# Side-chain replacements in a minibinder against an IclR family regulator

The target was an IclR family transcriptional regulator from Micrococcales.

Target sequence: MRSDDGRSVLSRVVGILRSFGEGNEDLSASEISRMAGLPMSTCHRILAALVEQGLLEKGAEGRYHVGLVLWEVASHAPRSVGVQRLALPFMHDLSEITHYPVHLAVREGLESVFIERLAPTDSPFERPRVGSRYPLHVTSVGLILLAHAPASVQNDFLAGSLRTYTPLTETDPVRLRKKLAEIRTQGFAVSDRQVVLDAISVAAPIRDWTGAVVAAISVNTPLGRLREKSAAHAVQTAALGITRSWQRSRSTDF

Starting binder sequence: MESSLKDKIEEEVDKLFQSNDDDGDDDEEELRRFLRDNSDELKRLKAESDDDDFNFVMFIARRFV

Folding the sequences together gives this model.
């Protein structure tokens, strides 16, 4: 099937699906048409097909959201399963004892991908959600992942456009590079109001049995509630436990 | 004092996570001993305080003791 813009049907479907994300969980057809760059008639036909297949669902007021079939397929993604499984007990204890949200993230290309979240039921912090993506410079887990990424990844990221979320978001590549060096030395990262103005997050690296950083764990706290070092030490302690779980798992393989 | 105990705990945990040194196992055992020796005081301070720092300290203590 040919479109006026020359894209394949599959490419247009992917464009529609990629319109959904954090802050864009429910979208109208006109919003999707604009975001995906598709004529309204084309967009309506593809949306109808996606709803019929269960990849999208139509909700109230003619708005769309991601459907259960897409969730089912995605829930089997193998990339996150190993580290998530090892991390969950430590994330649970950290969240239960401290009463703050705890996140787990991995790097894909130039973005952090949030693969697990545990939070108190009454938490005022509802984001990031599982599946969310952020540029590497704005979250504490992103800073950890960037600081330990190959030099080519660091260079590619810092040479690109550095998105601003708040007036405090750091976008100077020279200052960011210095921060990455500090993070490698101190063993934790702080994101101070880089995404929202009422939160600080602190993260530490999770290493596999080779010593390579493969994920990062973080805790989110409100401003002024605790010493930064207290949060840093707690996430470093959790990260050490998860890292050691990989070592034990390897040594006890049959 | 309360802040003094937090400062001492912070110092002991810093030793553990310093990377320059072959004393890692010794530093961990020293931390475990310090947390164990101060366990009753930590519990008392947590019960008397709404200070979020003590929640984080209690998590650390639970992982090492």
């Amino acid at each position: 099937m040919r479109s006026d813009d020359g894209r394949s049907v599959l490419s247009r479907v992917v464009g529609i699906l990629r319109s959904f994300g954090e802050g864009n969980e429910d979208l109208s057809a006109s919003e999707i048409s604009r975001m995906a760059g598709l004529p309204m008639s084309t967009c309506h036909r593809i949306l109808a097909a996606l709803v019929e297949q269960g990849l999208l669902e139509k909700g109230a007021e003619g708005r769309y959201h991601v459907g259960l079939v897409l969730w089912e397929v995605a829930s089997h993604a193998p990339r996150s399963v190993g580290v998530q499984r090892l991390a969950l007990p430590f994330m649970h204890d950290l969240s239960e004892i401290t009463h703050y949200p705890v996140h787990l993230a991995v790097r894909e290309g130039l973005e952090s991908v949030f693969i697990e979240r545990l939070a108190p039921t009454d938490s005022p912090f509802e984001r990031p959600r599982v599946g969310s993506r952020y540029p590497l410079h704005v979250t504490s887990v992103g800073l950890i992942l960037l600081a330990h990424a190959p030099a080519s990844v660091q260079n590619d990221f810092l040479a690109g456009s550095l998105r601003t979320y708040t007036p405090l978001t750091e976008t100077d590549p020279v200052r960011l590079r210095k921060k990455l060096a500090e993070i490698r030395t101190q063993g934790f990262a702080v994101s101070d109001r880089q995404v929202v103005l009422d939160a600080i997050s602190v993260a530490a690296p999770i290493r596999d049995w080779t010593g390579a950083v493969v994920a990062a764990i973080s805790v989110n706290t409100p401003l002024g509630r605790l010493r930064e070092k207290s949060a840093a030490h707690a996430v470093q302690t959790a990260a050490l436990g998860i890292t050691r779980s990989w070592q034990r798992s390897r040594s006890t393989d049959f | 004092m309360e802040s003094s105990l937090k400062d001492k705990i912070e110092e002991e945990v810093d030793k553990l996570f310093q990377s320059n040194d072959d004393d890692g196992d010794d530093d961990e055992e020293e931390l475990r001993r310090f947390l164990r020796d101060n366990s009753d005081e930590l519990k008392r301070l947590k019960a008397e305080s709404d200070d979020d720092d003590f929640n984080f300290v209690m998590f650390i203590a639970r992982r090492f003791v």

All structures and binding outcomes described here were predicted by computation, and none was measured in the laboratory.

## Trial 1

The binder replacements Phe17Leu/Asp53Ile gave a far lower predicted affinity than the starting design. Phe17, in helix 1, had rested against target Gln236 and Leu240, while Asp53, in helix 3, had hydrogen-bonded to target Ser230 and the Arg227 backbone. Leucine offers less packing surface and isoleucine's side chain cannot hydrogen-bond, so either could have been responsible. No reliable bound structure emerged.

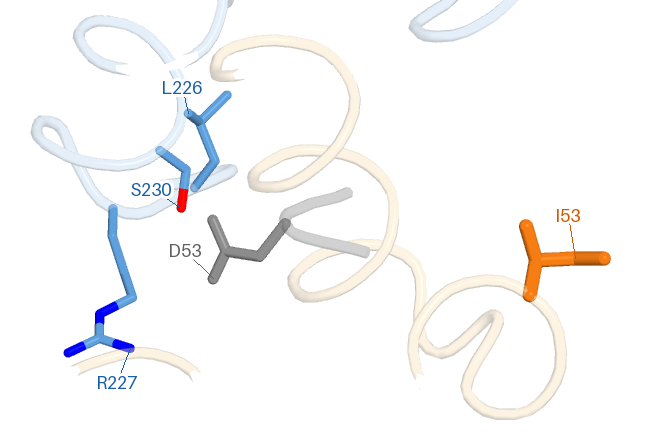
Asp53Ile, superimposed on the earlier pose, near target Leu226, Arg227 and Ser230, with the old side chain gray, the new one orange and target residues blue. Each close-up shows one of several predicted models, with close polar atoms joined by dashes; the text counts only contacts that most of the models share.

## Trial 2

Lys6Glu, in helix 1, was predicted to be very harmful. Lys6 had only grazed target Arg227, and the variant could not be placed reliably. Since an acid would seem to suit a neighboring arginine, the contacts did not explain this result.

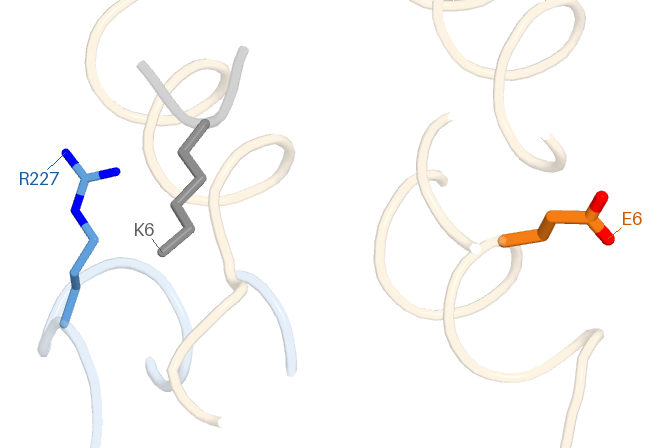
Lys6Glu, overlaid on the earlier pose, beside target Arg227.

## Trial 3

Phe17Gln came out far behind in the prediction, and its binding position was uncertain. This single replacement suggested that the phenyl ring mattered: a flexible, polar amide is a poor substitute for a flat, nonpolar face against target Leu240 and Gln236.

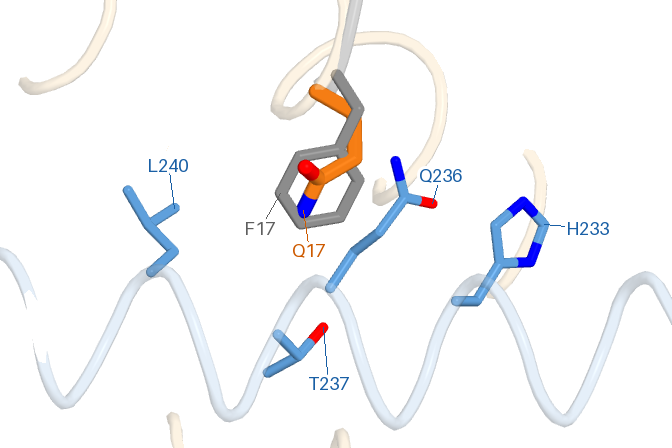
Phe17Gln with target His233, Gln236, Thr237 and Leu240.

## Trial 4

Predicted affinity was much lower with Glu28Tyr/Asp52Lys, which yielded no dependable complex. Glu28, in helix 2, had formed a salt bridge with target Arg244. Asp52, in helix 3, had paired with target Arg225 and hydrogen-bonded to Tyr100. Both acids were removed and a positive charge was added, plausibly a poor match for these arginines.

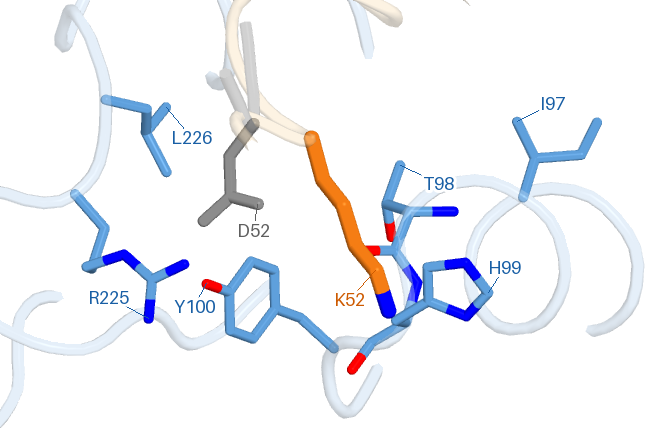
Asp52Lys, set on the earlier pose, near target Ile97 through Tyr100, Arg225 and Leu226.

## Trial 5

Asp7Arg/Glu28Ala fell far behind in the prediction, without a credible bound arrangement. Asp7, in helix 1, had paired with target Arg227, and Glu28 with target Arg244. Charge reversal at the first site or loss of the acid at the second could have accounted for the decline.

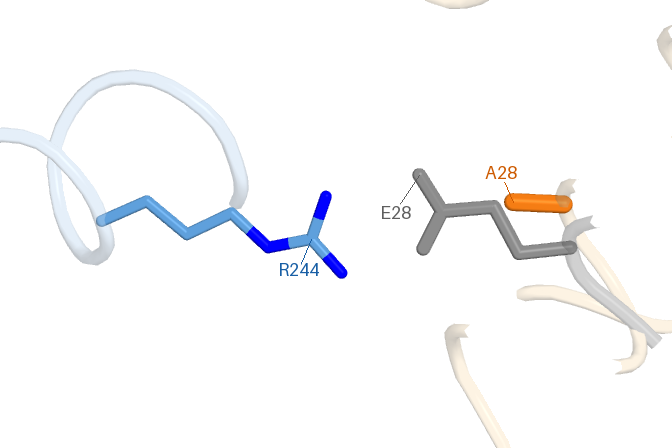
Glu28Ala, mapped onto the earlier pose, opposite target Arg244.

## Trial 6

Phe56Asn/Phe59Met was predicted to be severely harmful. Both rings projected from helix 3: Phe56 lay among target residues including Tyr100, Val219, Ala231 and Ala234, and Phe59 against Leu94, Ile97, Ala238 and their neighbors. A small amide and a flexible thioether probably filled this largely nonpolar surface poorly, although the variant's placement was too uncertain to tell.

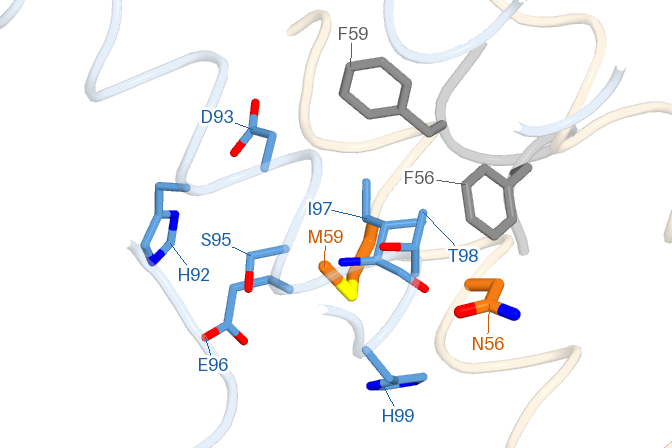
Phe56Asn/Phe59Met, overlaid on the earlier pose, with target His92, Asp93 and Ser95 through His99.

## Trial 7

With Glu10Arg, predicted affinity was far lower. Glu10, in helix 1, had formed a salt bridge with target Arg227 and leaned against Lys229 and His233. No trustworthy structure resulted, but repulsion between the new arginine and this basic patch was a reasonable inference. The starting design remained the current lead.

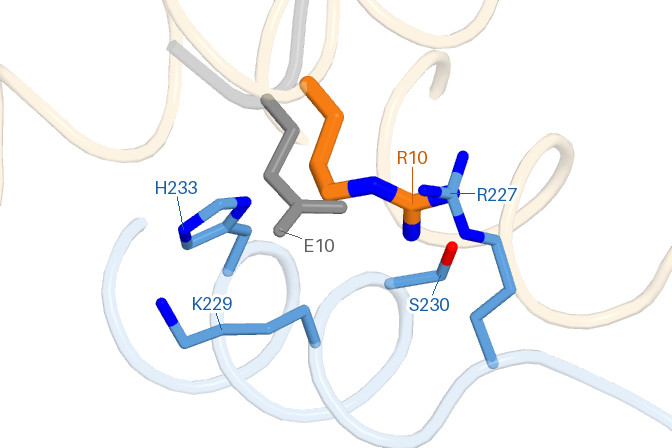
Glu10Arg, superimposed on the earlier pose, among target Arg227, Lys229, Ser230 and His233.

## Trial 8

Glu10Asn/Asp14Glu came out ahead in the prediction and became the current lead. Asn10 gave up the salt bridge to target Arg227 but hydrogen-bonded to Ser230 and His233, as suits an amide that can both donate and accept. Further along helix 1, Asp14 had bonded with target Lys229 and His233, whereas Glu14 only brushed them. Binder Asn55 also gained contact with target Thr98, and binder Arg62 paired with target Asp93. Neither replacement could be credited alone, but a negative charge at position 10 was evidently dispensable.

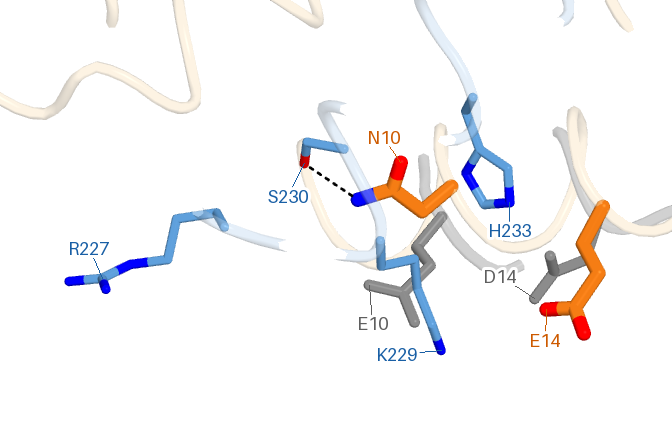
Glu10Asn/Asp14Glu with target Arg227, Lys229, Ser230 and His233.

## Trial 9

Asn55Lys/Phe64Leu, both in helix 3, had a much lower predicted affinity than the current lead. Position 55 still touched target Thr98, and position 64 still touched Thr237. Binder Arg63 shifted away from target Thr237 and against Asp93. These modest changes did little to explain so large a loss.

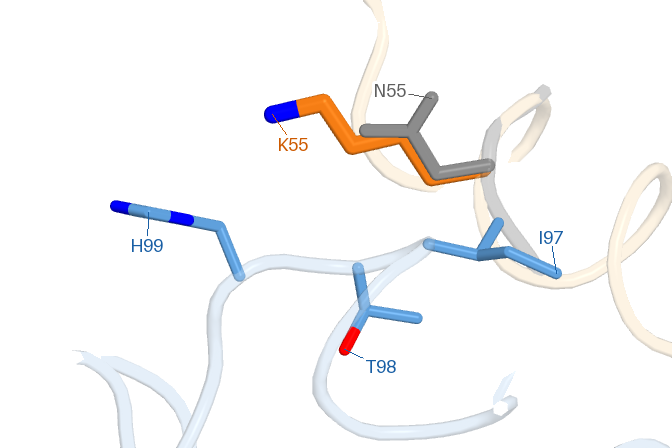
Asn55Lys near target Ile97, Thr98 and His99.

## Trial 10

Val13Ala/Arg63Tyr was predicted to be helpful and was carried forward. In helix 1, the smaller Ala13 retained contact with target His233. In helix 3, Tyr63 surrendered the arginine's salt bridge to target Asp93, kept its contacts with Phe90 and Thr237, reached Gly241 and hydrogen-bonded to Arg244. Binder Phe64 also gained contact with target Leu240. A ring can lie close over glycine, which lacks a side chain, so tyrosine offered a plausible explanation, though it was not tested alone.

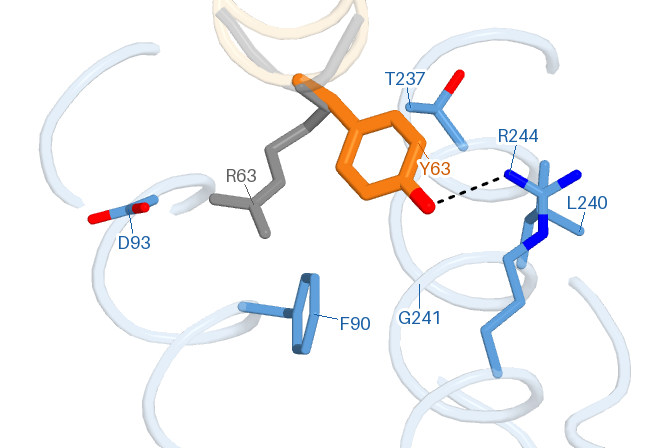
Arg63Tyr with target Phe90, Asp93, Thr237, Leu240, Gly241 and Arg244.

## Trial 11

The prediction put Glu28Gln/Phe56Glu far behind the current lead and left its docking unresolved. Glutamine removed the charge that had paired with target Arg244. Glutamate replaced a ring nestled against target Tyr100, Val219 and Ala234, where burying a charge would probably be costly.

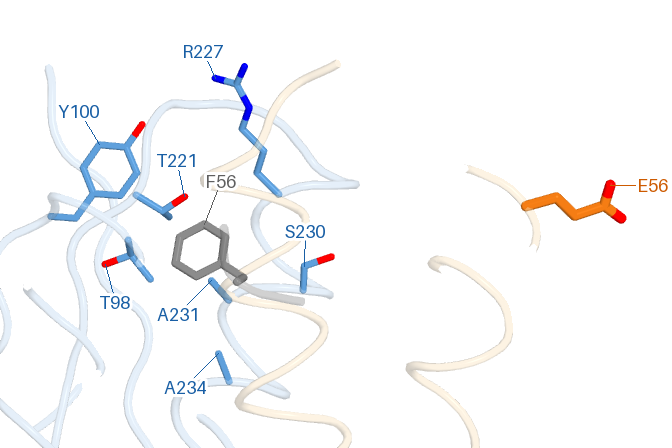
Phe56Glu, set on the earlier pose, near target Thr98, Tyr100, Thr221, Arg227, Ser230, Ala231 and Ala234.

## Trial 12

For Phe17His/Asp53Glu, predicted affinity was much lower. His17 hydrogen-bonded to target Thr237 and touched His233, but lost the phenylalanine's contact with Leu240; binder Phe64 lost that contact too. Glu53 hydrogen-bonded to target Ser230 and lay against Arg227, which Asp53 had only skimmed in the current lead. The added polar contacts may have failed to repay the loss of nonpolar packing.

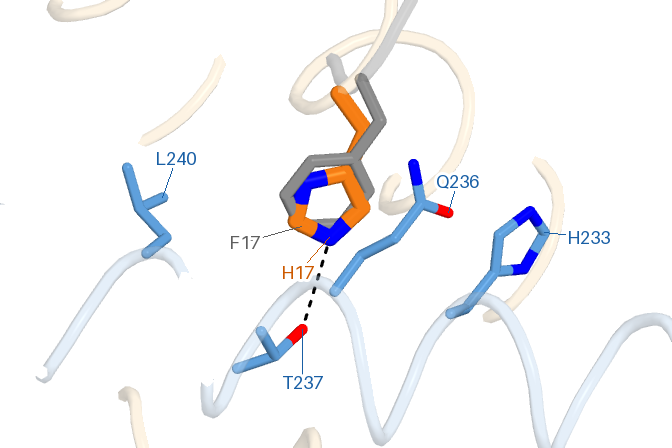
Phe17His with target His233, Gln236, Thr237 and Leu240.

## Trial 13

Phe17Gln/Phe59Glu was predicted to be highly harmful, and no convincing complex formed. Phe17Gln had already been damaging by itself, so the separate effect at position 59 was unknown. Chemically, glutamate seemed ill suited there, facing target Leu94 and Ile97 and the like charge of Asp93.

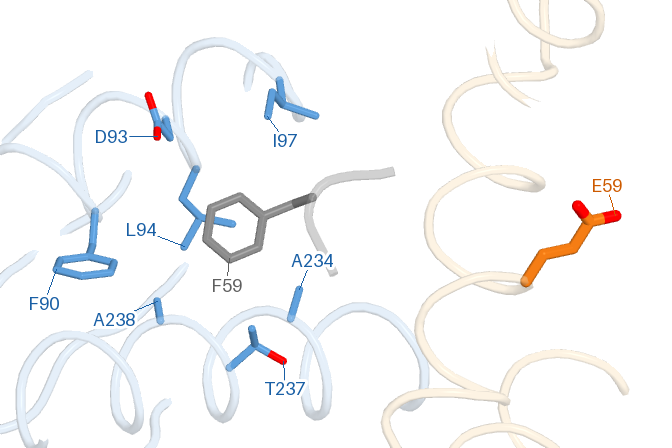
Phe59Glu, overlaid on the earlier pose, among target Phe90, Asp93, Leu94, Ile97, Ala234, Thr237 and Ala238.

## Trial 14

Asn10Arg/Phe17Tyr also finished far behind in the prediction. Arg10 kept a hydrogen bond to target Ser230, lost the one to His233 and lay against the positively charged Lys229. Tyr17 hydrogen-bonded to target Thr237 and the His233 backbone but left Leu240. Elsewhere, binder Ala13 lost contact with target His233, and binder Tyr63 lost its bond to Arg244. As with histidine, a more polar ring at position 17 seemed to trade away useful packing, although Arg10 was equally suspect.

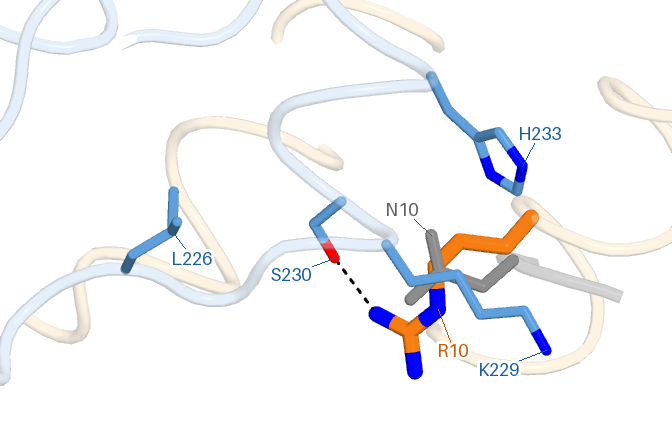
Asn10Arg with target Leu226, Lys229, Ser230 and His233.

## Trial 15

Glu28Ile/Phe56Met lowered predicted affinity sharply. Ile28 scarcely reached target Arg244, so the salt bridge disappeared, as did the hydrogen bond from binder Tyr63. Met56 preserved much of the ring's packing and added target Leu226, but no longer touched Tyr100. Either the loosened hold on Arg244 or the missing aromatic contact could have been decisive.

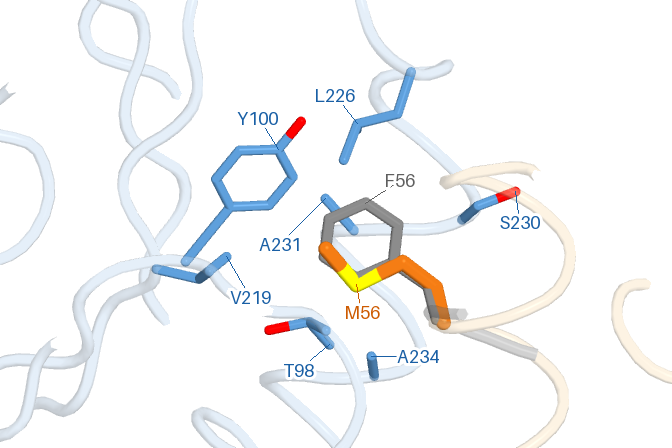
Phe56Met among target Thr98, Tyr100, Val219, Leu226, Ser230, Ala231 and Ala234.

## Trial 16

Predicted affinity was far lower for Phe56Ile/Phe64Leu, whose bound position remained doubtful. Phe56 had occupied the site beside target Tyr100, and Phe64 had covered Thr237 and Leu240. Both new side chains were hydrophobic, suggesting that ring size or shape mattered at one or both positions.

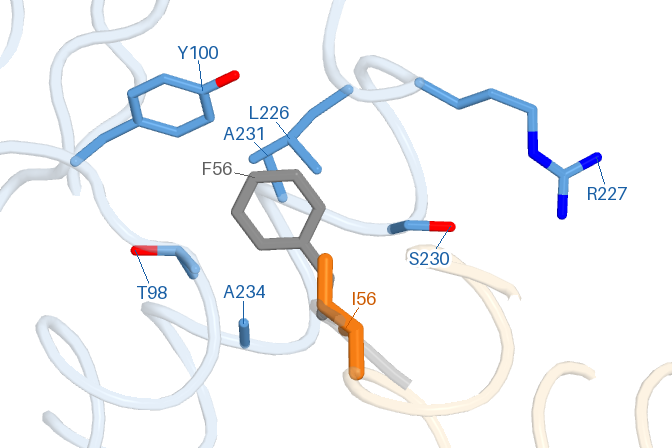
Phe56Ile with target Thr98, Tyr100, Leu226, Arg227, Ser230, Ala231 and Ala234.

## Trial 17

Val57Leu gave a higher predicted affinity and became the current lead. This helix 3 position made only marginal contact with target Ser230 before and after, so the contacts did not account for the gain. Leucine favors helices more than the beta-branched valine does and may have steadied the binder itself.

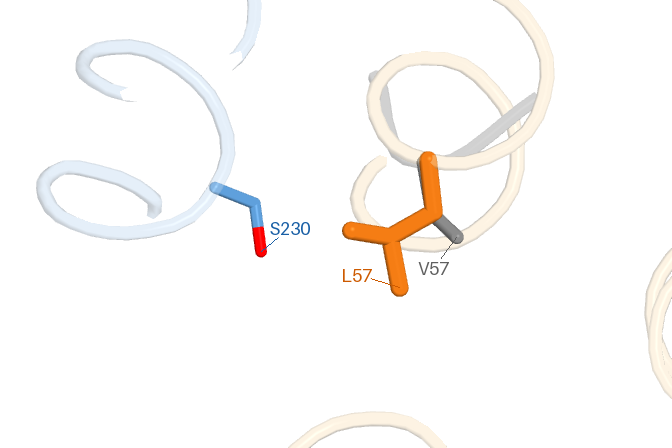
Val57Leu beside target Ser230.

## Trial 18

Asn10Phe/Phe59Tyr came out behind in the prediction. Phe10 spread across target Arg227, Lys229, Ser230 and His233 but could not make the asparagine's hydrogen bonds. Tyr59 touched the same target residues as Phe59, with no new bond for its hydroxyl. Binder Asp7 and Asp53 gained bonds to target Arg227, apparently too little to offset the lost hydrogen bonds or the added hydroxyl.

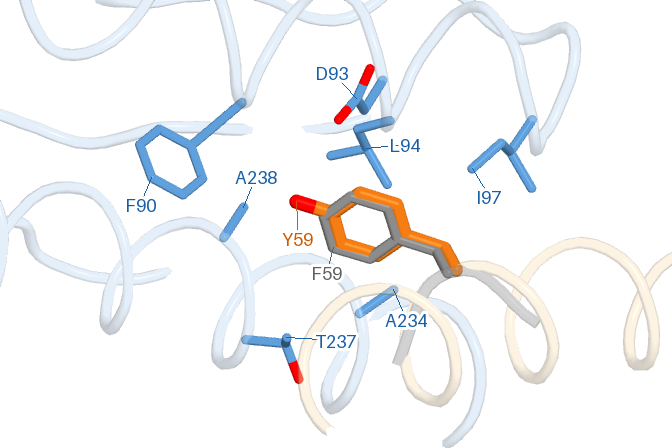
Phe59Tyr among target Phe90, Asp93, Leu94, Ile97, Ala234, Thr237 and Ala238.

## The final design

The best design was that of trial 17, carrying Glu10Asn/Val13Ala/Asp14Glu/Val57Leu/Arg63Tyr. Its predicted affinity was far higher than that of the starting design, and its interface was modelled with confidence.

Final binder sequence: MESSLKDKINEEAEKLFQSNDDDGDDDEEELRRFLRDNSDELKRLKAESDDDDFNFLMFIARYFV

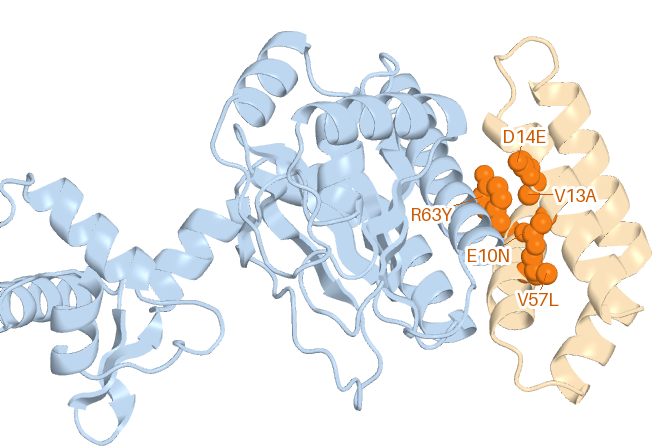
The final complex, with the target pale blue, the binder pale orange and side chains that differ from the start as orange spheres.

## What the predictions favored

The predictions favored aromatic packing along the target helix running from Lys229 to Arg244 and on the surface beside it. Binder Phe56 filled the site by target Tyr100, Val219 and Ala234, Phe59 covered Leu94, Ile97 and Ala238, and Phe17 and Phe64 shared Thr237 and Leu240. Every variant that replaced one of these rings fell behind, although only Phe17 was tested alone. Tyrosine at binder position 63, introduced together with Ala13, extended the packing to target Phe90 and Gly241 while bonding to Arg244.

Around this core, the favored side chains were acidic or neutral and polar. Binder Asn10 hydrogen-bonded to target Ser230 and His233, and Asp53 to Ser230. In the final model, binder Glu14, Glu28 and Asp52 paired with target Lys229, Arg244 and Arg227, respectively. Away from close contact, the predictions preferred leucine to valine at binder position 57 and lysine to glutamate at position 6.

The changes to avoid, according to the predictions, were arginine at binder position 10 and glutamine at 17. Paired replacements also argued, less directly, against shrinking the other phenylalanines, making them polar or removing the acids that faced the target's arginines. New hydrogen bonds were no assurance of a higher predicted affinity when nonpolar packing was lost with them.